# Reshaping an antibody against a bacterial DUF1330 protein

The target, a bacterial DUF1330 domain-containing protein: MASAYIVFVRERSVDGDALAHYSALVPPTFAGRNVNFHVAYGRQEVLEGPKADGVVVLEFESWDEARRWYDSPEYQAAIPVRQGGATFRAILVEGTA

The starting antibody Fv, with its heavy and light variable domains: VH: QVQLLESGAELARPGASVKLSCKASGYNFRIYAMQWVRQRPGQGLEWIGAIVPINGFSRYSQKFKGKATLTADTSSSTASMQLSSLASEDSAVYYCARWDFGKDYWGQGTSVTVSS VL: DIQMTQSPSSLSASLGGKVTITCKANQDILNFLAWYQHKPGKGPRLLIYYASRLGSGISSRFSGSGSGRDYSFSISNLEPEDAATYYCLQFFSSSYTFGGGTKLEIK

Predicted complex (target, then binder):
Amino acid sequence: MASAYIVFVRERSVDGDALAHYSALVPPTFAGRNVNFHVAYGRQEVLEGPKADGVVVLEFESWDEARRWYDSPEYQAAIPVRQGGATFRAILVEGTA
Amino acid sequence: QVQLLESGAELARPGASVKLSCKASGYNFRIYAMQWVRQRPGQGLEWIGAIVPINGFSRYSQKFKGKATLTADTSSSTASMQLSSLASEDSAVYYCARWDFGKDYWGQGTSVTVSS
Amino acid sequence: DIQMTQSPSSLSASLGGKVTITCKANQDILNFLAWYQHKPGKGPRLLIYYASRLGSGISSRFSGSGSGRDYSFSISNLEPEDAATYYCLQFFSSSYTFGGGTKLEIK
């Protein structure tokens, strides 16, 4: 099965306390899942297009595992906290096979 | 296995500062928040704050803003809390913790005694 | 910071019985509530999260319910090991707040 990735691009931050809160809520949602962080708040530069305040890239074993995590009750509860802190694009993509 | 090892007991005078440390092992220290909680003698639990090491985001209860400063050193997997302007009310046991759903991990506690 | 009013502050109950503890928040916390058990000499143990979900490996003798501002926690079929202090914790706001605690004695 091809790996899958979720790319989070934080476009505009509006509440740093909410982002800090979200950052604390998310890693526990990975319990029992094989999730790899390829990018997490590293050095970044926007080469073209709109400003981005941060990027996270998560790898999952498959598309279905990525969907199960995203749809999990624990992650779904964290989404309003994330959205209160910033606008994001969250994009699920299939990896190359 | 996850372990949180806190620094040793502190004895301080009023007005001084102390720095408590919490050395983590057995997990990805960078991404999990480190919580700090205290319990004064005969009192309930008080949440002090938390820090996420990878981005340095910290949060504090209103009571501890200006009292506690949280830092994290990812190269040594160590979270630290500095307590400033110590008063007798700050005599307590201080815990670091990593909270998970159903799998909390706690340090052994650090006793801070402020003697007048 | 959100205020959490926990009741009662202490109670005594018999083996095999049932107890119920409440927490009231001073605003809606949308089920962002946890229940902890704390025994002397040990760190707290998570029992219930998101108001009603059992922690991993936690007995179904423990249960939580409620919504909005009003939350309840119950222990059924009380065992000697249940003697402890119990705390609610709101984690709805970025500044978390424990309730005042309830000391449970088993007679």

The antibody sits mainly on two helical stretches of the target. One runs from D17 to P28, with small alanines and prolines around H21 and L25. The other presents P73, E74 and A77. The heavy chain covers much of the first stretch, while the light chain hydrogen bonds to H21 and reaches across to the second. Numbering is sequential along each chain, rather than following an antibody scheme.

Every structure and outcome here is computed, and none is measured in an experiment. Each mutant is made from the running best and compared with it.

## Light F to L at position 32 and F to W at position 92

The first mutant changes light F to L at position 32, in CDR-L1, and light F to W at position 92, in CDR-L3. It comes out ahead in the prediction.

Light F32 rests against target A77, whereas the smaller leucine only brushes L25, A77 and V81. Light F92 hardly reaches target H21, but W92 lies against P80 and V81 and hydrogen bonds to H21 through its backbone. The broad indole plausibly covers that nonpolar patch well, though this pair cannot divide the credit. Heavy N55 loses its hydrogen bond to target S23, and heavy F57 its contact with L19. Both mutations carry forward.

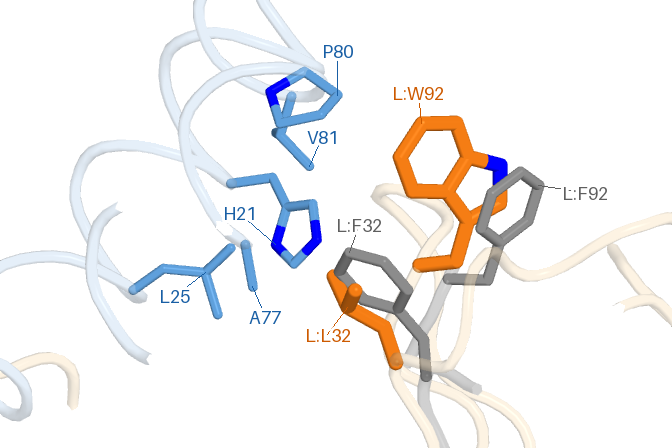
Light F to L at position 32 and F to W at position 92, with old side chains in gray, new ones in orange, and target H21, L25, A77, P80 and V81 in blue. Dashes in these pictures mark polar contacts in a single prediction; the text follows the consensus of the predictions, so the two can differ.

## Heavy V to I at position 52

Changing heavy V to I at position 52, in CDR-H2, gives a predicted gain.

Valine contacts target S23 and A24, while isoleucine contacts A20 and S23. Heavy F101 also picks up target L25. Isoleucine keeps valine's branched shape and adds a carbon, which may fit this stretch of small side chains more snugly. Heavy I52 joins the running best.

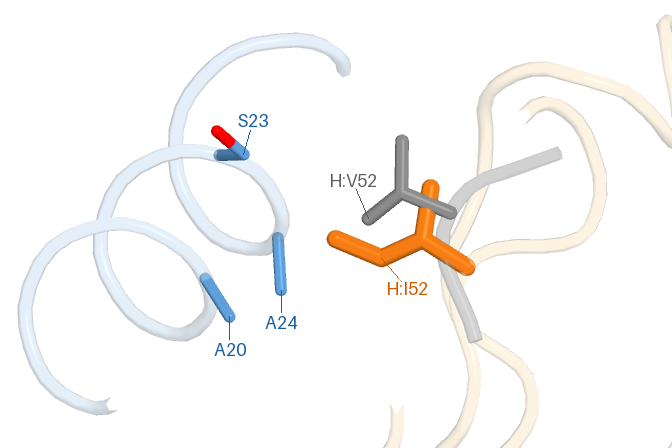
Heavy V to I at position 52, beside target A20, S23 and A24.

## Heavy Y to F at position 32 and light S to T at position 93

This mutant combines heavy Y to F at position 32, in CDR-H1, with light S to T at position 93, in CDR-L3. The predicted effect is strongly negative.

Heavy Y32 lies against target P27 and P28, and light S93 just grazes H21. The mutant has no reliable placement on the target, so its new contacts cannot be read. The old contacts do not explain why losing a hydroxyl and adding a methyl should cost so much. Neither mutation is kept.

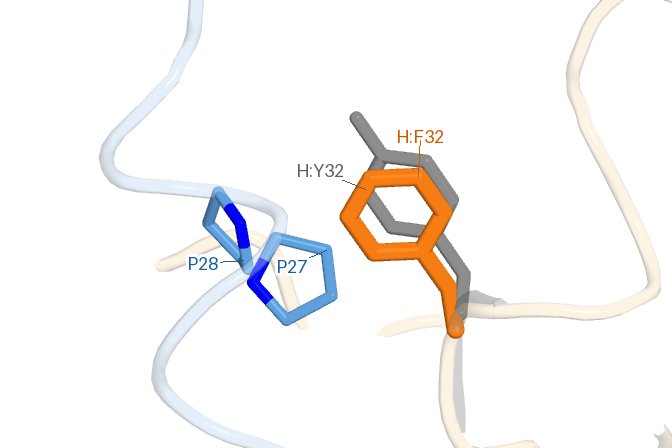
Heavy Y to F at position 32, laid onto the earlier design's pose near target P27 and P28.

## Light W to F at position 92

Reverting light W to F at position 92 puts the design far behind in the prediction.

Tryptophan covers target P80 and V81. Phenylalanine only skims H21 and V81 and leaves P80 behind. This single change isolates the value of W92 in the current design, and suggests that the patch needs the reach of the larger ring system. W92 stays.

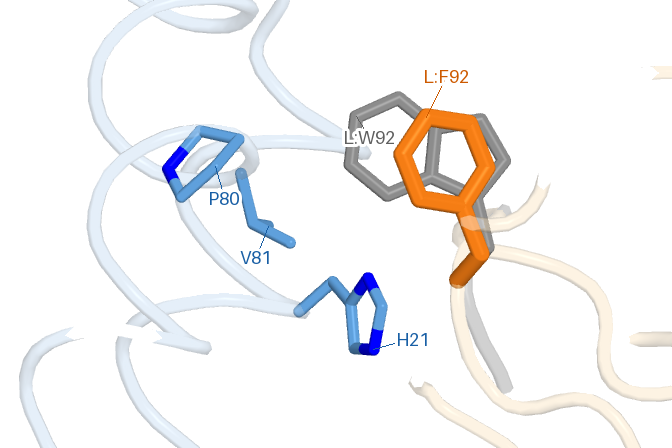
Light W to F at position 92, with target H21, P80 and V81.

## Heavy I to L at position 52 and light Y to N at position 49

Heavy I to L at position 52, together with light Y to N at framework position 49, brings a large predicted loss.

In the running best, heavy I52 meets target A20 and S23, and light Y49 hydrogen bonds to E74. The mutant's position on the target is uncertain. Leucine branches farther from the backbone than isoleucine, and asparagine may be too short to reach E74, so either could be responsible. Both are dropped.

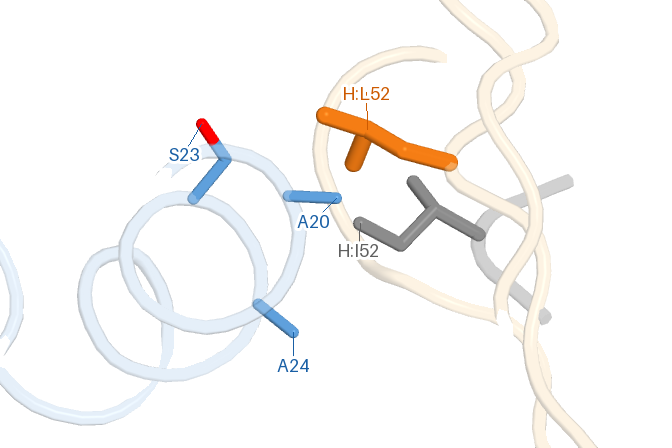
Heavy I to L at position 52, near target A20, S23 and A24.

## Heavy F to E at position 101

With heavy F to E at position 101, in CDR-H3, the predicted effect is sharply negative.

The phenylalanine sits among target L25, P28, T29 and E74, and the glutamate mutant yields no dependable model of the complex. A likely reason is that it puts a negative charge beside nonpolar side chains and the already negative E74. The running best is unchanged.

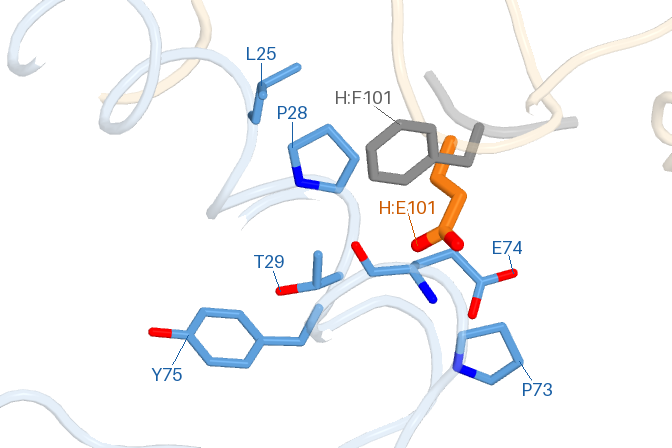
Heavy F to E at position 101, overlaid on the earlier design's pose among target L25, P28, T29 and E74.

## Heavy I to V at position 52 and light F to M at position 91

Here heavy I to V at position 52 accompanies light F to M at position 91, in CDR-L3. The pair falls far behind in the prediction.

Heavy I52 touches target A20 and S23. Light F91 leans on L25 and makes a backbone hydrogen bond to H21. No trustworthy arrangement emerges for the mutant. Valine undoes an earlier gain, but the design did dock with it before, which casts suspicion on trading the rigid ring for a flexible methionine. Neither change survives.

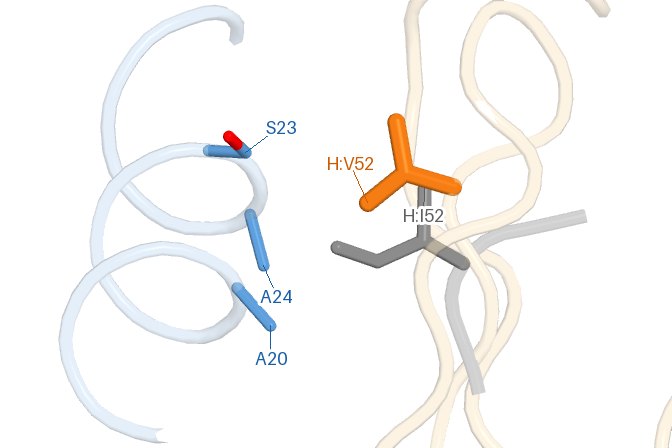
Heavy I to V at position 52, alongside target A20, S23 and A24.

## Light S to M at position 94 and Y to Q at position 96

Two CDR-L3 mutations, light S to M at position 94 and light Y to Q at position 96, produce a steep predicted loss.

Light S94 nestles against target D17 and H21, while light Y96 both presses on H21 and hydrogen bonds to it. The mutant cannot be placed with confidence. Methionine may crowd the serine's spot, and glutamine, though able to hydrogen bond, offers the histidine no aromatic face. The pair is set aside.

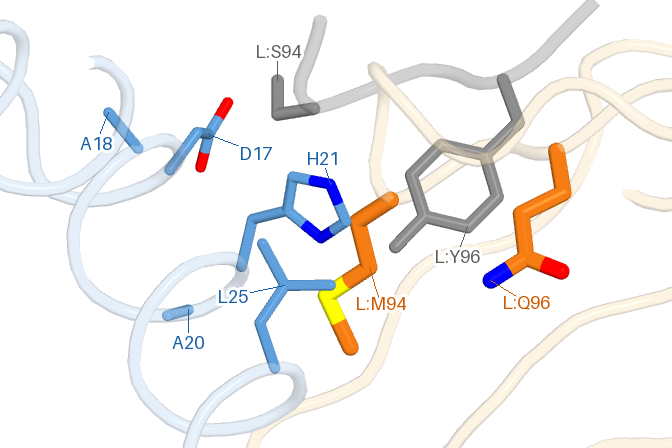
Light S to M at position 94 and Y to Q at position 96, around target D17, A18, A20, H21 and L25.

## Heavy Y to K at position 32

Heavy Y to K at position 32 comes out far behind in the prediction.

The tyrosine rests on target P27 and P28, but with lysine the docking is unresolved. Proline rings offer a nonpolar surface and nothing to balance a positive charge, which probably makes lysine a poor partner. It is not kept.

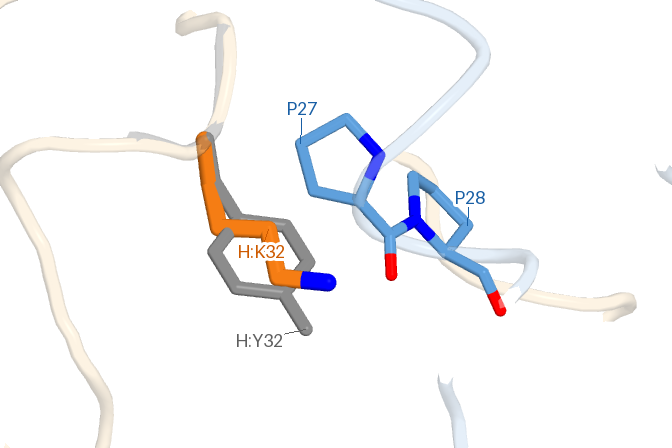
Heavy Y to K at position 32, superimposed on the earlier design's pose by target P27 and P28.

## Heavy R to Y at position 59 and F to G at position 101

This mutant pairs heavy R to Y at position 59, in CDR-H2, with heavy F to G at position 101. The predicted effect is positive.

Heavy R59 contacts target A20 and H21, and tyrosine extends that footprint to D17 and A24, as a flat ring along a helix face can. Glycine gives up the contacts of F101 and only grazes P28. Since glutamate fares so badly there, its problem may be the added charge more than the missing ring.

Elsewhere, heavy K65 gains a salt bridge to target D17, and heavy I31 meets F37. Light Y49 and Y50 lose hydrogen bonds to E74, and light R53 leaves P73. Both mutations carry forward, with their separate shares unknown.

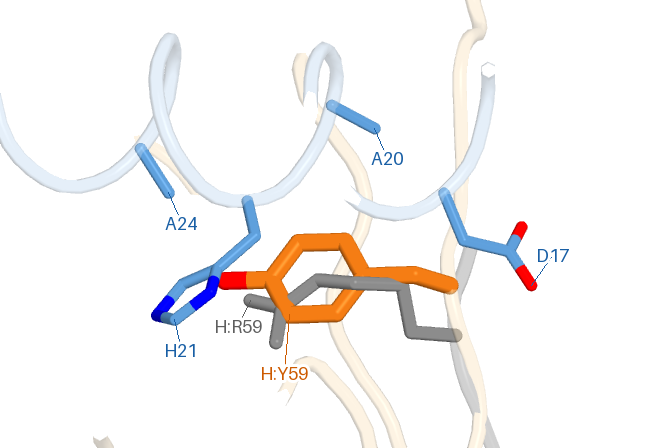
Heavy R to Y at position 59, with target D17, A20, H21 and A24.

## Heavy Y to L at position 32 and light R to F at position 53

A predicted gain follows from heavy Y to L at position 32 combined with light R to F at position 53, in CDR-L2.

Heavy L32 keeps the tyrosine's contact with target P28 but lets go of P27. Light F53 trades the arginine's salt bridge to E74 for packing against P73 and E74. An exposed salt bridge competes with water, so covering the proline and the glutamate's carbon chain may be a fair exchange.

Heavy I52 now meets target A24, heavy W99 meets L25, and light L32 settles on A77, while heavy I31 loses P27 and F37. The gain belongs to the pair, and both enter the running best.

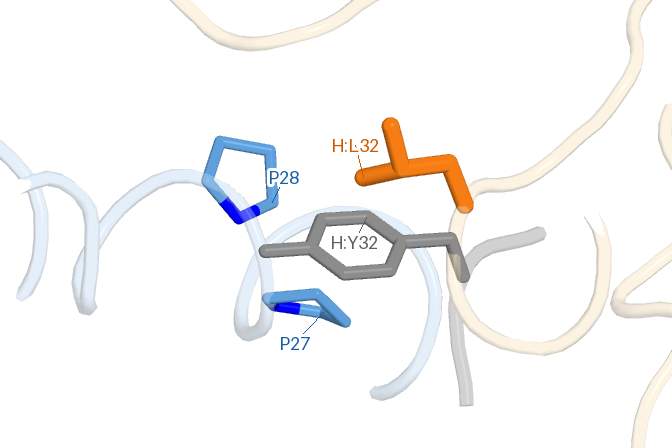
Heavy Y to L at position 32, next to target P27 and P28.

## Heavy Y to D at position 59

The predicted effect of heavy Y to D at position 59 is strongly negative.

Tyrosine spans target D17, A20, H21 and A24, whereas the aspartate mutant finds no convincing fit. Aspartate is probably too short to cover this surface, and its charge may repel D17. Y59 remains.

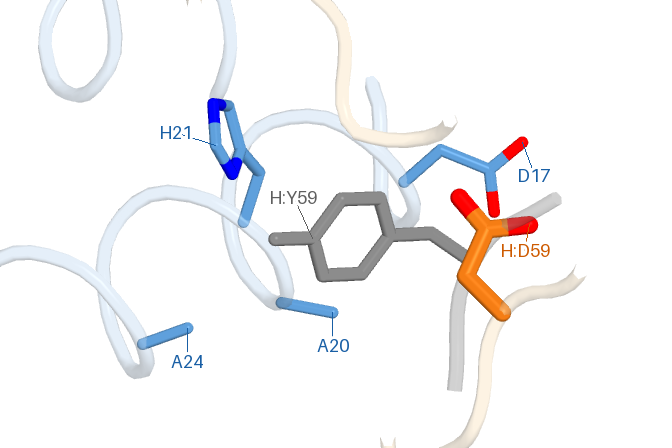
Heavy Y to D at position 59, facing target D17, A20, H21 and A24.

## Heavy I to T at position 52 and light L to I at position 30

Heavy I to T at position 52, with light L to I at position 30 in CDR-L1, comes out about level in the prediction.

Heavy I52 rests on target A24, while threonine only brushes S23 and A24. Light I30 firms up the leucine's faint contact with P80. Heavy L32 also gains P27, and heavy F57 gains A20. Small gains and losses may cancel, and the running best stays as it is.

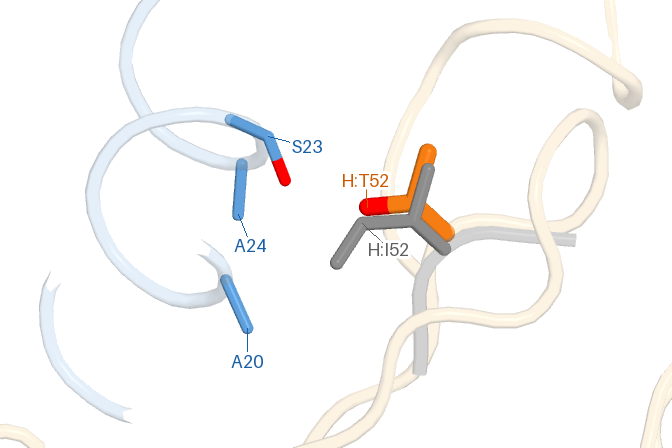
Heavy I to T at position 52, close to target A20, S23 and A24.

## Heavy I to N at position 52 and light L to Y at position 32

Combining heavy I to N at position 52 with light L to Y at position 32 gives a large predicted loss.

Heavy I52 and light L32 each sit on a target alanine, A24 and A77 respectively. How the mutant docks is unclear. Asparagine puts a polar amide against a methyl group, and tyrosine may crowd A77, although the starting phenylalanine fits there. Neither is carried forward.

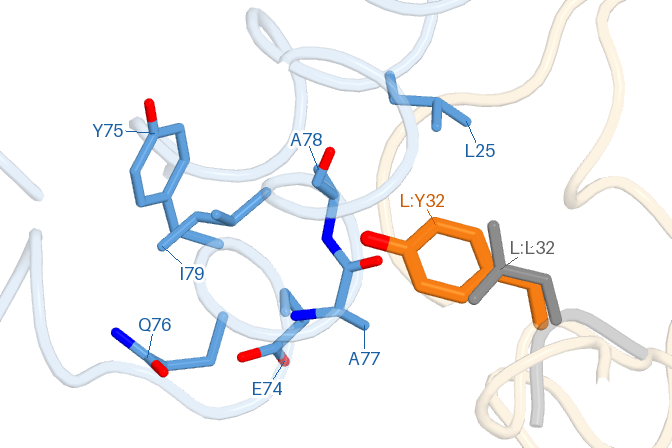
Light L to Y at position 32, laid onto the earlier design's pose near target L25, E74 and A77.

## Light W to F at position 92 and S to L at position 93

The mutant with light W to F at position 92 and light S to L at position 93 lands far behind in the prediction.

Light W92 covers target P80 and V81, but the mutant has no well-defined complex to compare. Phenylalanine alone already causes a large predicted loss in an earlier design, so the added leucine may not be to blame, though it offers no rescue. Both are discarded.

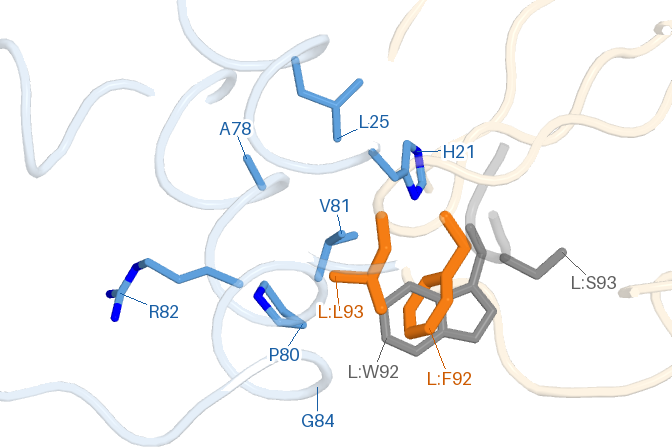
Light W to F at position 92 and S to L at position 93, overlaid on the earlier design's pose with target H21, L25, P80 and V81.

## Heavy L to Y at position 32 and light Y to L at position 49

Heavy L to Y at position 32, alongside light Y to L at position 49, results in a severe predicted loss.

The heavy tyrosine regains target P27 while keeping P28. Light Y49 only grazes E74 at this stage, and leucine makes no consistent contact with the target. These modest changes do not explain the size of the loss, and neither mutation is kept.

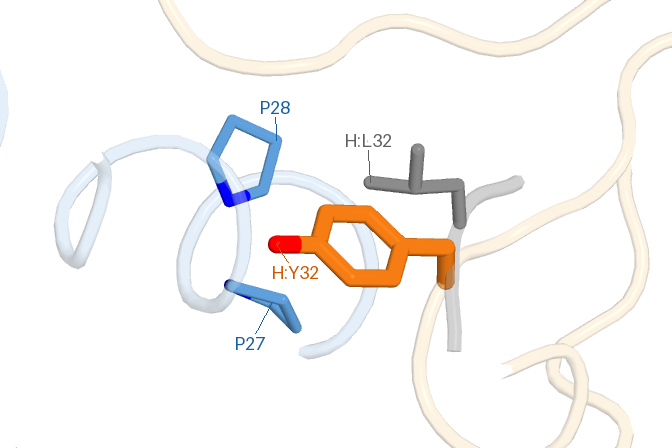
Heavy L to Y at position 32, against target P27 and P28.

## Heavy Y to R at position 59

Returning heavy Y to R at position 59 leaves the design far behind in the prediction.

Arginine keeps target A20 and H21 but gives up D17 and A24. The salt bridge from heavy K65 to D17 also disappears, though heavy L32 gains P27. This single reversion shows that Y59 matters in the current design. With aspartate also faring badly, a broad, neutral ring appears to suit this spot better than either charge. Y59 stays.

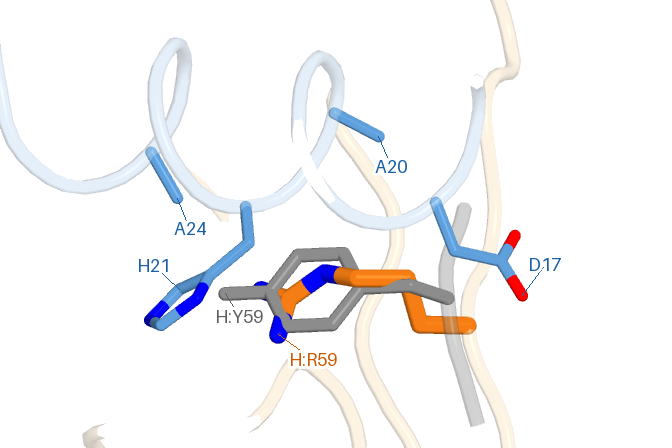
Heavy Y to R at position 59, beside target D17, A20, H21 and A24.

## What this target wants from a binder

The overall best design carries heavy L32, I52, Y59 and G101 with light L32, F53 and W92. It comes out far ahead of the start in the prediction, with a confidently modelled interface.

Its sequence is: VH: QVQLLESGAELARPGASVKLSCKASGYNFRILAMQWVRQRPGQGLEWIGAIIPINGFSYYSQKFKGKATLTADTSSSTASMQLSSLASEDSAVYYCARWDGGKDYWGQGTSVTVSS VL: DIQMTQSPSSLSASLGGKVTITCKANQDILNLLAWYQHKPGKGPRLLIYYASFLGSGISSRFSGSGSGRDYSFSISNLEPEDAATYYCLQFWSSSYTFGGGTKLEIK

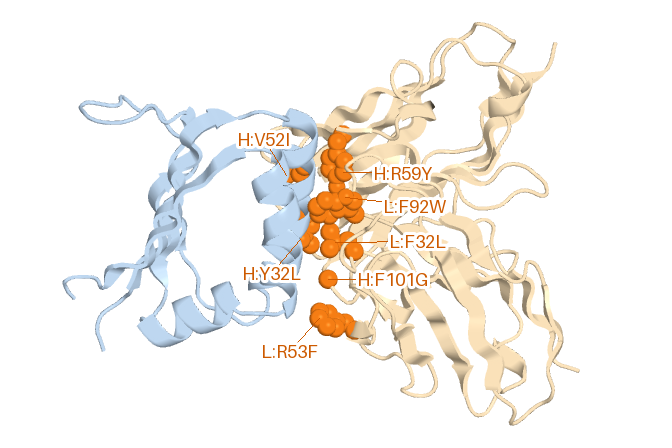
The whole final complex, with the target in pale blue, the binder in pale orange, and side chains that differ from the start as orange spheres.

The predictions most clearly favor two aromatic residues, each backed by a single reversion: heavy Y59 along target D17, A20, H21 and A24, and light W92 over P80 and V81. Heavy 52 favors a side chain branched near the backbone, with isoleucine ahead of valine and threonine tolerated in one pairing.

Light F91 and Y96 hold target H21, and the small light S94 and positively charged heavy K65 meet D17. Nonpolar side chains cover much of the rest: heavy A33 on A24, heavy W99 on L25 and P28, heavy L32 on P28, light L32 on A77, and light F53 on P73 and E74, beside light Y50. These assignments are less certain, since they rest on paired mutations or contacts alone.

The predictions disfavor lysine at heavy 32, glutamate at heavy 101, aspartate or arginine at heavy 59, and the smaller phenylalanine at light 92. Both mutants that replace light Y49 also fare badly, so it is safer left alone. Overall, they favor well-fitted, mostly uncharged side chains across the two helical stretches, with hydrogen bonds to H21 and a salt bridge at D17.